The starting design is an antibody Fv modelled against a DUF6894 domain-containing protein from Bradyrhizobium.

Target: MPRYHFKLVDSRRVSDYGLHELIDDTIAQIEAIKLARSLRAERPELSGQNYSISVTTEDGIGICVIPLDDI

Starting design: VH: QVQLVQSGAEVKKPGASVKVSCKASGYTFTNFFMHWVRQAPGQGLEWMGYIFSFLDITKYNEKFKGKATMTSDTSASTAYMELSSLRSDDTAVYYCARLSANSLILEYWGQGTTVTVSS VL: DIVMTQSPSTLSASVGDRVTITCKASQSVSYSLAWYQQKPGKAPKLLISDADNLESGVPSRFSGSGSGTEFTLTISSLQPDDFATYFCQQYSRRPYTFGQGTKLEIK

Folding the sequences together gives this model.
Amino acid sequence: MPRYHFKLVDSRRVSDYGLHELIDDTIAQIEAIKLARSLRAERPELSGQNYSISVTTEDGIGICVIPLDDI
Amino acid sequence: QVQLVQSGAEVKKPGASVKVSCKASGYTFTNFFMHWVRQAPGQGLEWMGYIFSFLDITKYNEKFKGKATMTSDTSASTAYMELSSLRSDDTAVYYCARLSANSLILEYWGQGTTVTVSS
Amino acid sequence: DIVMTQSPSTLSASVGDRVTITCKASQSVSYSLAWYQQKPGKAPKLLISDADNLESGVPSRFSGSGSGTEFTLTISSLQPDDFATYFCQQYSRRPYTFGQGTKLEIK
């Protein structure tokens, strides 16, 4: 299965959520949306601070960017 | 390899409507937000809003609510923006743009569609 | 809405000159600031992200600096290809807003 790198980012900071083996790009995007919504619910201090979940392939190819505030 | 190809120029009379298309290639269309930006002649750029077709989410700059309607056809990898009740001050170049793979920055831009509204 | 104000509106310079363009935000945008280059009849091209991050394929004579409310774009040695209009853009808050542009002209 492909491996995907998940990160929580803003303009200056990166929090690494690691590599995950997922079936395909669509599943990786679904997991990114779930993570964004979970973070918004569990960590309300992240709201309004321009955070997003960035997903790339293991080789660095961009899959999606999910804004926390726009989901 | 990411490409955004927009529909051709349009000339319209006041009161008409226009639908601009933006065909995406080189990436999975549903994985990224598609933004729309306009530029009036000799003017700066204005962000109009975005569509995220995976969740069927749209967000409009308040300035363009009621003027613009953003839709998409995922099977055609195409985003649309319709402008209604056109006025002469709707004359502009309209761009579609996609985010960077790593941030909330507009990295990839269509070539622009000129809409001219004149009587 | 966050208002982005660029200065100067027009800048005349010669090949080889060092030029600086300033962008001011009406409230803090932290580091969420991009710079674009636009040539007549063309879409904007991203040059700088996150205030100071040079995008891939952009010549090293371009640099950005600043944070909060004041930002600069610098071209260290102007080349013929650099005559264009430059825009800053904040992406800290919706709606995203752009500066009015700085037209860089050949002297």

Numbering is sequential along each chain, and binder residues are labelled heavy or light. Heavy CDR2 covers the target helix around Gln29 and Ile33, while heavy CDR3 lies against Ser52, Gly62 and Pro67. The light chain meets the loops carrying Ser11, Arg12 and Asn50, and both chains reach target Asp70. All structures and binding effects here are computed estimates that still need testing at the bench.

## Step 1: heavy 31, light 92

With heavy p.Asn31Ser / light p.Ser92Phe, computed binding goes up sharply, and this becomes the template, the best design so far. Heavy Ser31 trades a hydrogen bond to the target's Ile63 backbone for one to Gln29. In light CDR3, where serine only grazed target Asn50, phenylalanine rests against Gln49 and Asn50, plausibly burying more surface. Either mutation could be responsible.

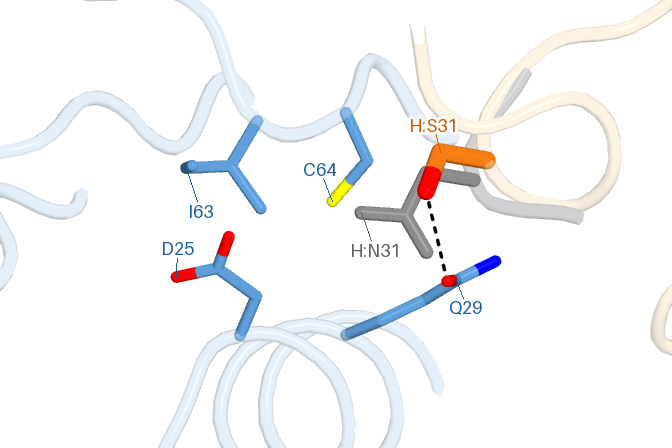
Heavy p.Asn31Ser near target Gln29 and Ile63, with the old side chain gray, the new one orange and target residues blue. The close-ups each come from a single predicted structure, whose polar contacts are dashed; the text goes by what most predictions agree on, which may be fewer bonds.

## Step 2: heavy 32 and 54

Heavy p.Phe32Trp / p.Phe54Met is predicted to be severely damaging. In the template, heavy Phe32 touches target Ile63 and Cys64, and heavy Phe54 covers the helix. The variant cannot be placed reliably, so contacts cannot explain the loss.

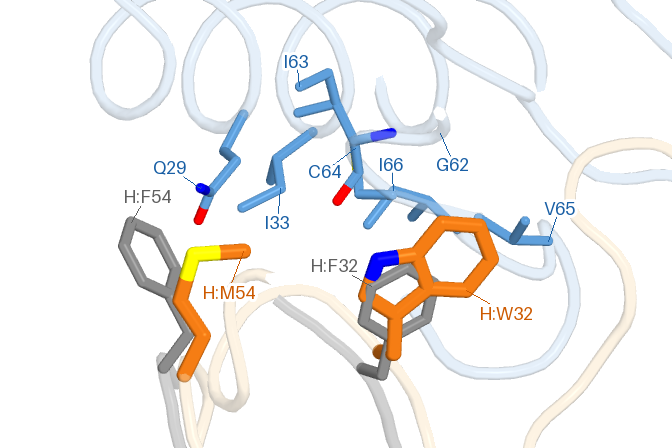
Heavy p.Phe32Trp / p.Phe54Met with target Gln29, Ile33, Ile63 and Cys64.

## Step 3: heavy 57 and 104

After heavy p.Ile57Lys / p.Leu104Gln, the modelled interface improves, and both are carried forward. Heavy Gln104 keeps leucine's contacts with target Ser52 and Pro67, adding hydrogen bonds to the Asn50 side chain and the Asn50 and Tyr51 backbone. Its amide seems suited to this polar edge. Heavy Lys57 brings a positive charge against target Asp70, which isoleucine hardly reached.

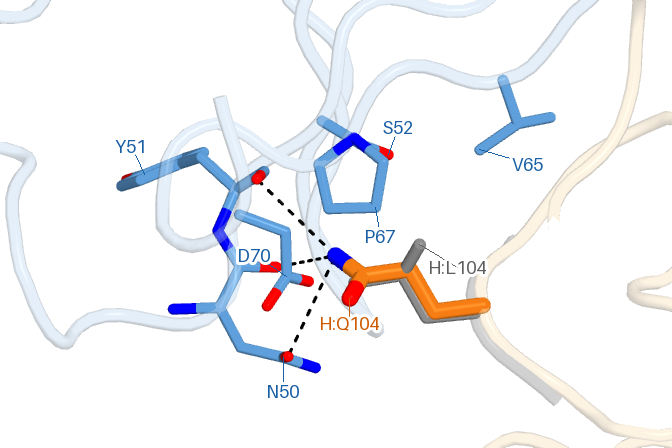
Heavy p.Leu104Gln with target Asn50, Tyr51, Ser52 and Pro67.

## Step 4: light 92 and 93

Light p.Phe92Tyr / p.Arg93Asn is predicted to be tolerated, with no clear gain, so the template stays. Either ring lies against target Gln49 and Asn50, and light 93 only skims Gly48 before and after.

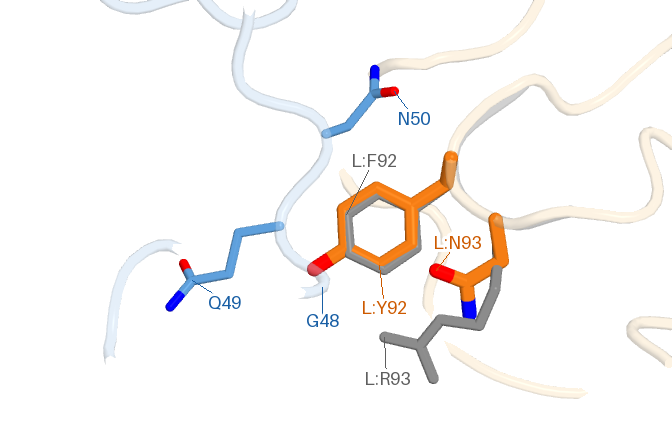
Light p.Phe92Tyr / p.Arg93Asn with target Gly48, Gln49 and Asn50.

## Step 5: heavy 104, light 92

Heavy p.Gln104Trp / light p.Phe92Tyr sends computed binding down steeply, leaving no dependable model of the complex. Since light Tyr92 was tolerated in step 4, suspicion falls on tryptophan, which is bulky and lacks glutamine's hydrogen-bonding amide.

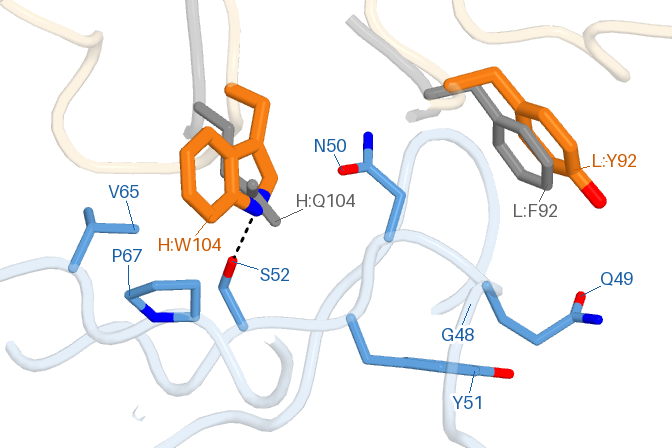
Heavy p.Gln104Trp / light p.Phe92Tyr with target Gln49, Asn50 and Pro67.

## Step 6: heavy 50 and 52

With heavy p.Tyr50Asn / p.Phe52Met, the modelled interface deteriorates badly. Heavy Asn50 still hydrogen-bonds to target Asp70 but loses the ring's packing. Heavy Met52 gives up close contact with target Ile33 and Ile66. Removing both rings probably leaves this surface poorly filled.

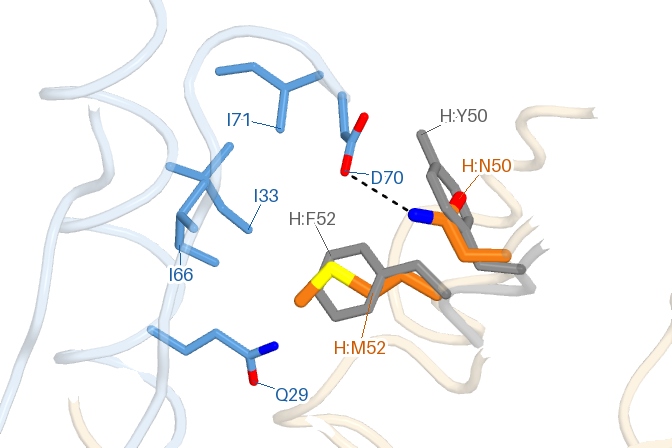
Heavy p.Tyr50Asn / p.Phe52Met with target Ile33, Ile66 and Asp70.

## Step 7: heavy 104, light 31

Heavy p.Gln104Asn / light p.Tyr31His is predicted to be very damaging. The shorter amide bonds to target Ser52 and the Asn50 backbone, but loses the bonds to Tyr51 and the Asn50 side chain, suggesting that reach matters. Light His31 still leans on target Arg12, though it may share the blame.

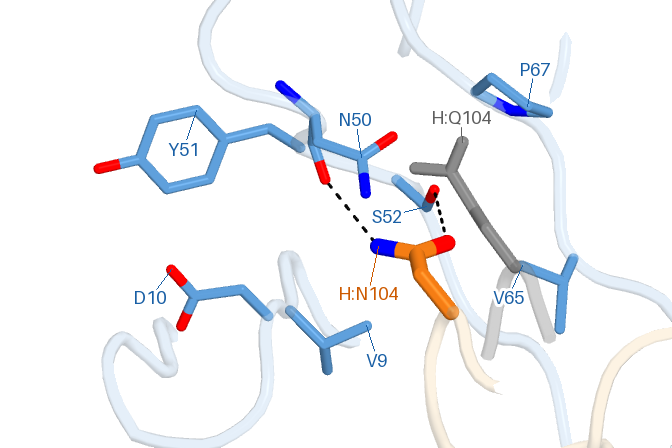
Heavy p.Gln104Asn with target Asn50, Tyr51 and Ser52.

## Step 8: heavy 52 and 100

For heavy p.Phe52Arg / p.Ser100Thr, computed binding goes far down, and no trustworthy placement emerges. A charge beside target Ile33 and Ile66 is a plausible liability, but the mutation at heavy 100, previously just brushing Val65, cannot be excluded.

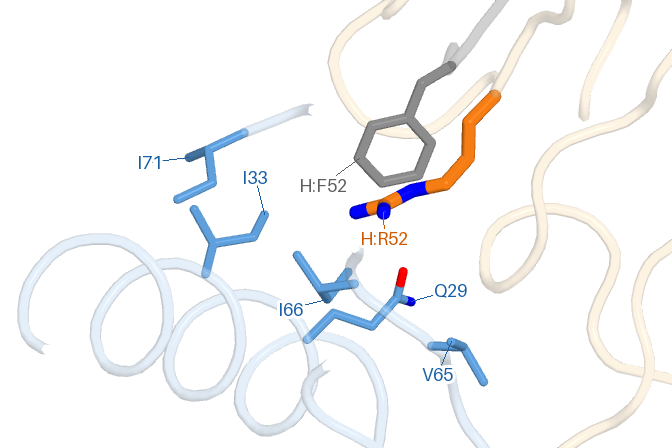
Heavy p.Phe52Arg with target Ile33 and Ile66.

## Step 9: heavy 104, light 52

Heavy p.Gln104Tyr / light p.Asp52Glu makes the modelled interface deteriorate greatly. Heavy Tyr104 touches target Asn50 and Pro67 without any of glutamine's hydrogen bonds. Light Glu52 keeps its charge yet loses the salt bridge to target Arg12, and light-chain hydrogen bonds to Ser11 also disappear.

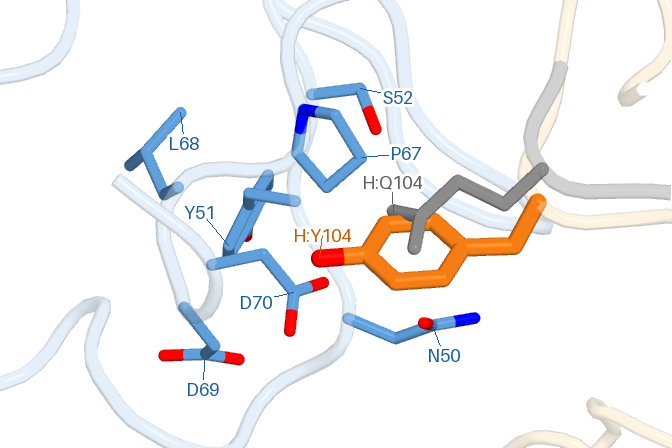
Heavy p.Gln104Tyr with target Asn50, Tyr51 and Pro67.

## Step 10: light 31 and 91

Light p.Tyr31Asp / p.Tyr91Thr is predicted to do major damage. Light Asp31 adds a salt bridge to target Arg12, but light 91 loses its backbone hydrogen bond to Asn50. The smaller side chain may let that loop shift, a cost the new charge pair apparently fails to offset.

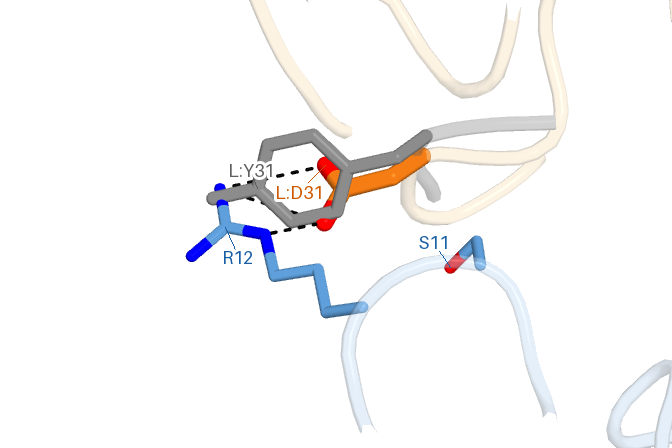
Light p.Tyr31Asp with target Ser11 and Arg12.

## Step 11: heavy 104, light 31

With heavy p.Gln104Asn / light p.Tyr31Gly, computed binding goes down heavily. Heavy Asn104 again misses the target's Tyr51 backbone, while glycine leaves no side chain to lie against Arg12. Neighbouring light-chain hydrogen bonds to target Ser11 and Asn50 are lost too.

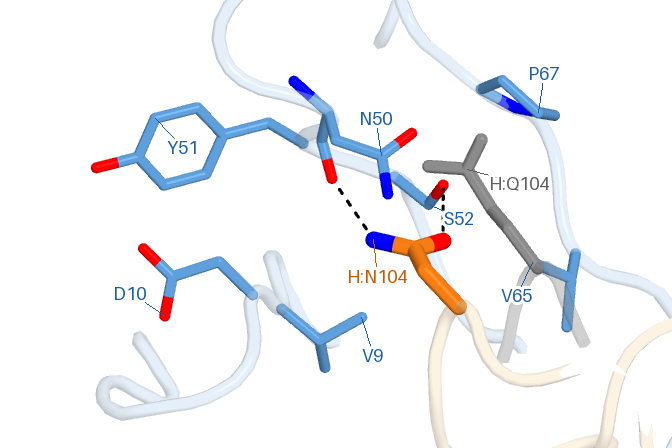
Heavy p.Gln104Asn with target Asn50, Tyr51 and Ser52.

## Step 12: heavy 103, light 52

Heavy p.Ser103Tyr / light p.Asp52Glu is predicted to be damaging. Heavy Tyr103 makes only glancing contacts despite its size, and this time light Glu52 keeps the salt bridge to target Arg12. Light Phe92 slips off Gln49, but the contacts offer no clear cause.

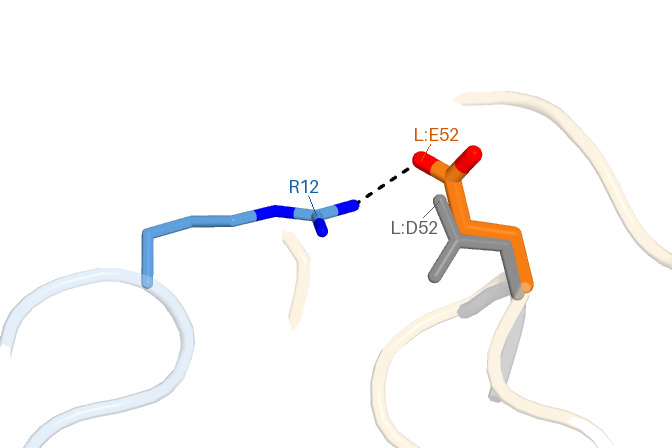
Light p.Asp52Glu with target Arg12.

## Step 13: heavy 33 and 50

Under heavy p.Phe33Val / p.Tyr50Lys, the modelled interface deteriorates sharply. Heavy Val33 retains target Pro67 but no longer reaches Asp70. Heavy Lys50 replaces tyrosine's hydrogen bond and packing with a salt bridge to Asp70, which seems a poor exchange for the surrounding rings.

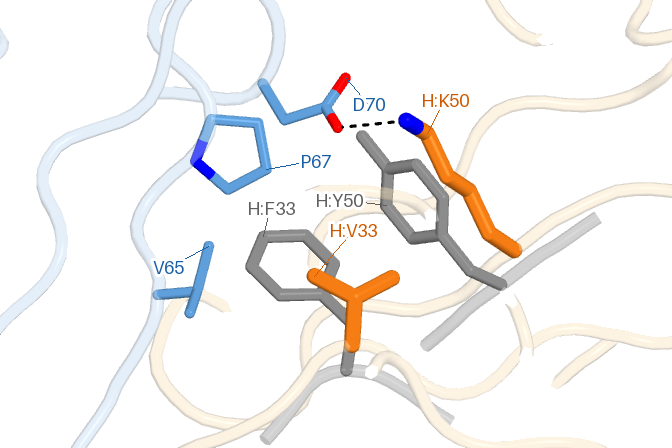
Heavy p.Phe33Val / p.Tyr50Lys with target Pro67 and Asp70.

## Step 14: heavy 32 and 52

Heavy p.Phe32His / p.Phe52Tyr is predicted to be advantageous and replaces the step 3 template. Heavy His32 exchanges nonpolar contact with target Ile63 and Cys64 for a hydrogen bond to the Ile63 backbone. Heavy Tyr52 loses Ile66, keeps Ile33 and bonds to Gln29. Both retain a ring while adding polarity, and their contributions cannot be separated.

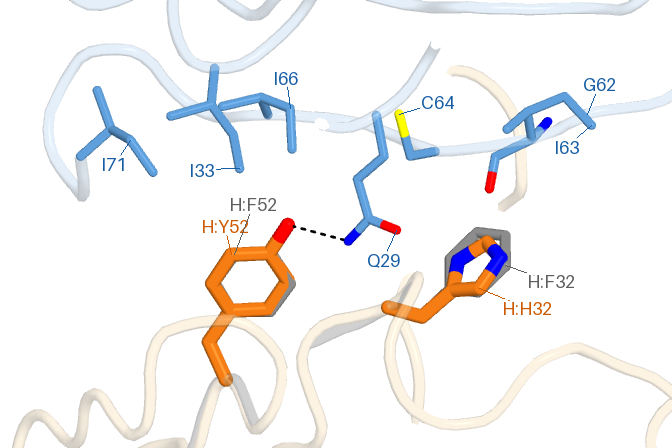
Heavy p.Phe32His / p.Phe52Tyr with target Gln29, Ile33 and Ile63.

## Step 15: heavy 50, light 50

Heavy p.Tyr50Arg / light p.Asp50Asn brings computed binding down, so the template stands. Arginine engages target Asp70 through packing, a salt bridge and a backbone hydrogen bond, but heavy Lys57 loses its contact there. Light Asn50 also drops the hydrogen bond to target Ser11, and either loss might matter.

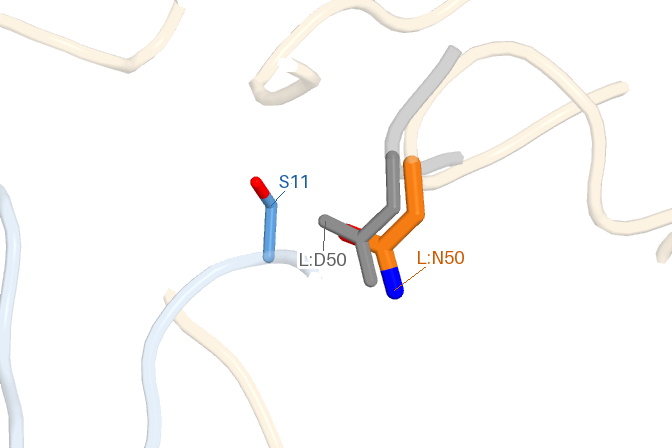
Light p.Asp50Asn with target Ser11.

## What the target wants

The best design combines steps 1, 3 and 14, and its predicted binding is far better than the start's.

Final design: VH: QVQLVQSGAEVKKPGASVKVSCKASGYTFTSHFMHWVRQAPGQGLEWMGYIYSFLDKTKYNEKFKGKATMTSDTSASTAYMELSSLRSDDTAVYYCARLSANSQILEYWGQGTTVTVSS VL: DIVMTQSPSTLSASVGDRVTITCKASQSVSYSLAWYQQKPGKAPKLLISDADNLESGVPSRFSGSGSGTEFTLTISSLQPDDFATYFCQQYFRRPYTFGQGTKLEIK

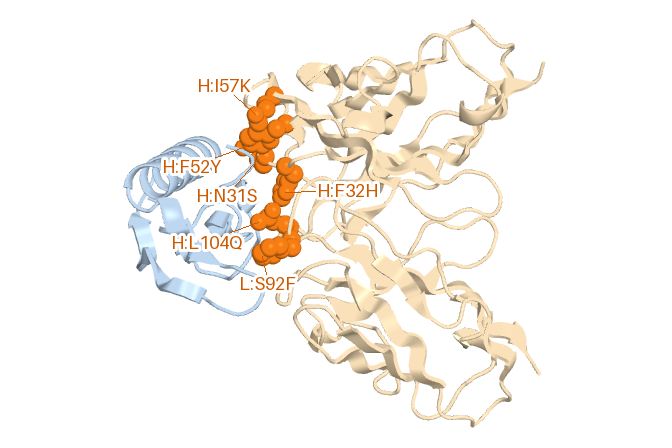
The final complex, with the target pale blue, the binder pale orange and mutated side chains as orange spheres.

Because mutations came in pairs, single-position preferences are inferences. The predictions favor glutamine at heavy 104, long enough to hydrogen-bond to the target's Asn50 and Tyr51 backbone, and an aromatic at light 92 over Gln49 and Asn50. Along the helix they favor rings at heavy 52 and 54, with heavy Tyr52 and Ser31 bonding to target Gln29, and heavy His32 to the nearby Ile63 backbone.

Target Asp70 appears best served by heavy Phe33, Tyr50 and Lys57 together with light Arg94, and the Ser11–Arg12 loop by light Tyr31, Ser32, Asp50 and Asp52. The models argue against shorter or aromatic residues at heavy 104, non-aromatics at heavy 52, and giving up an interface ring just to gain a salt bridge.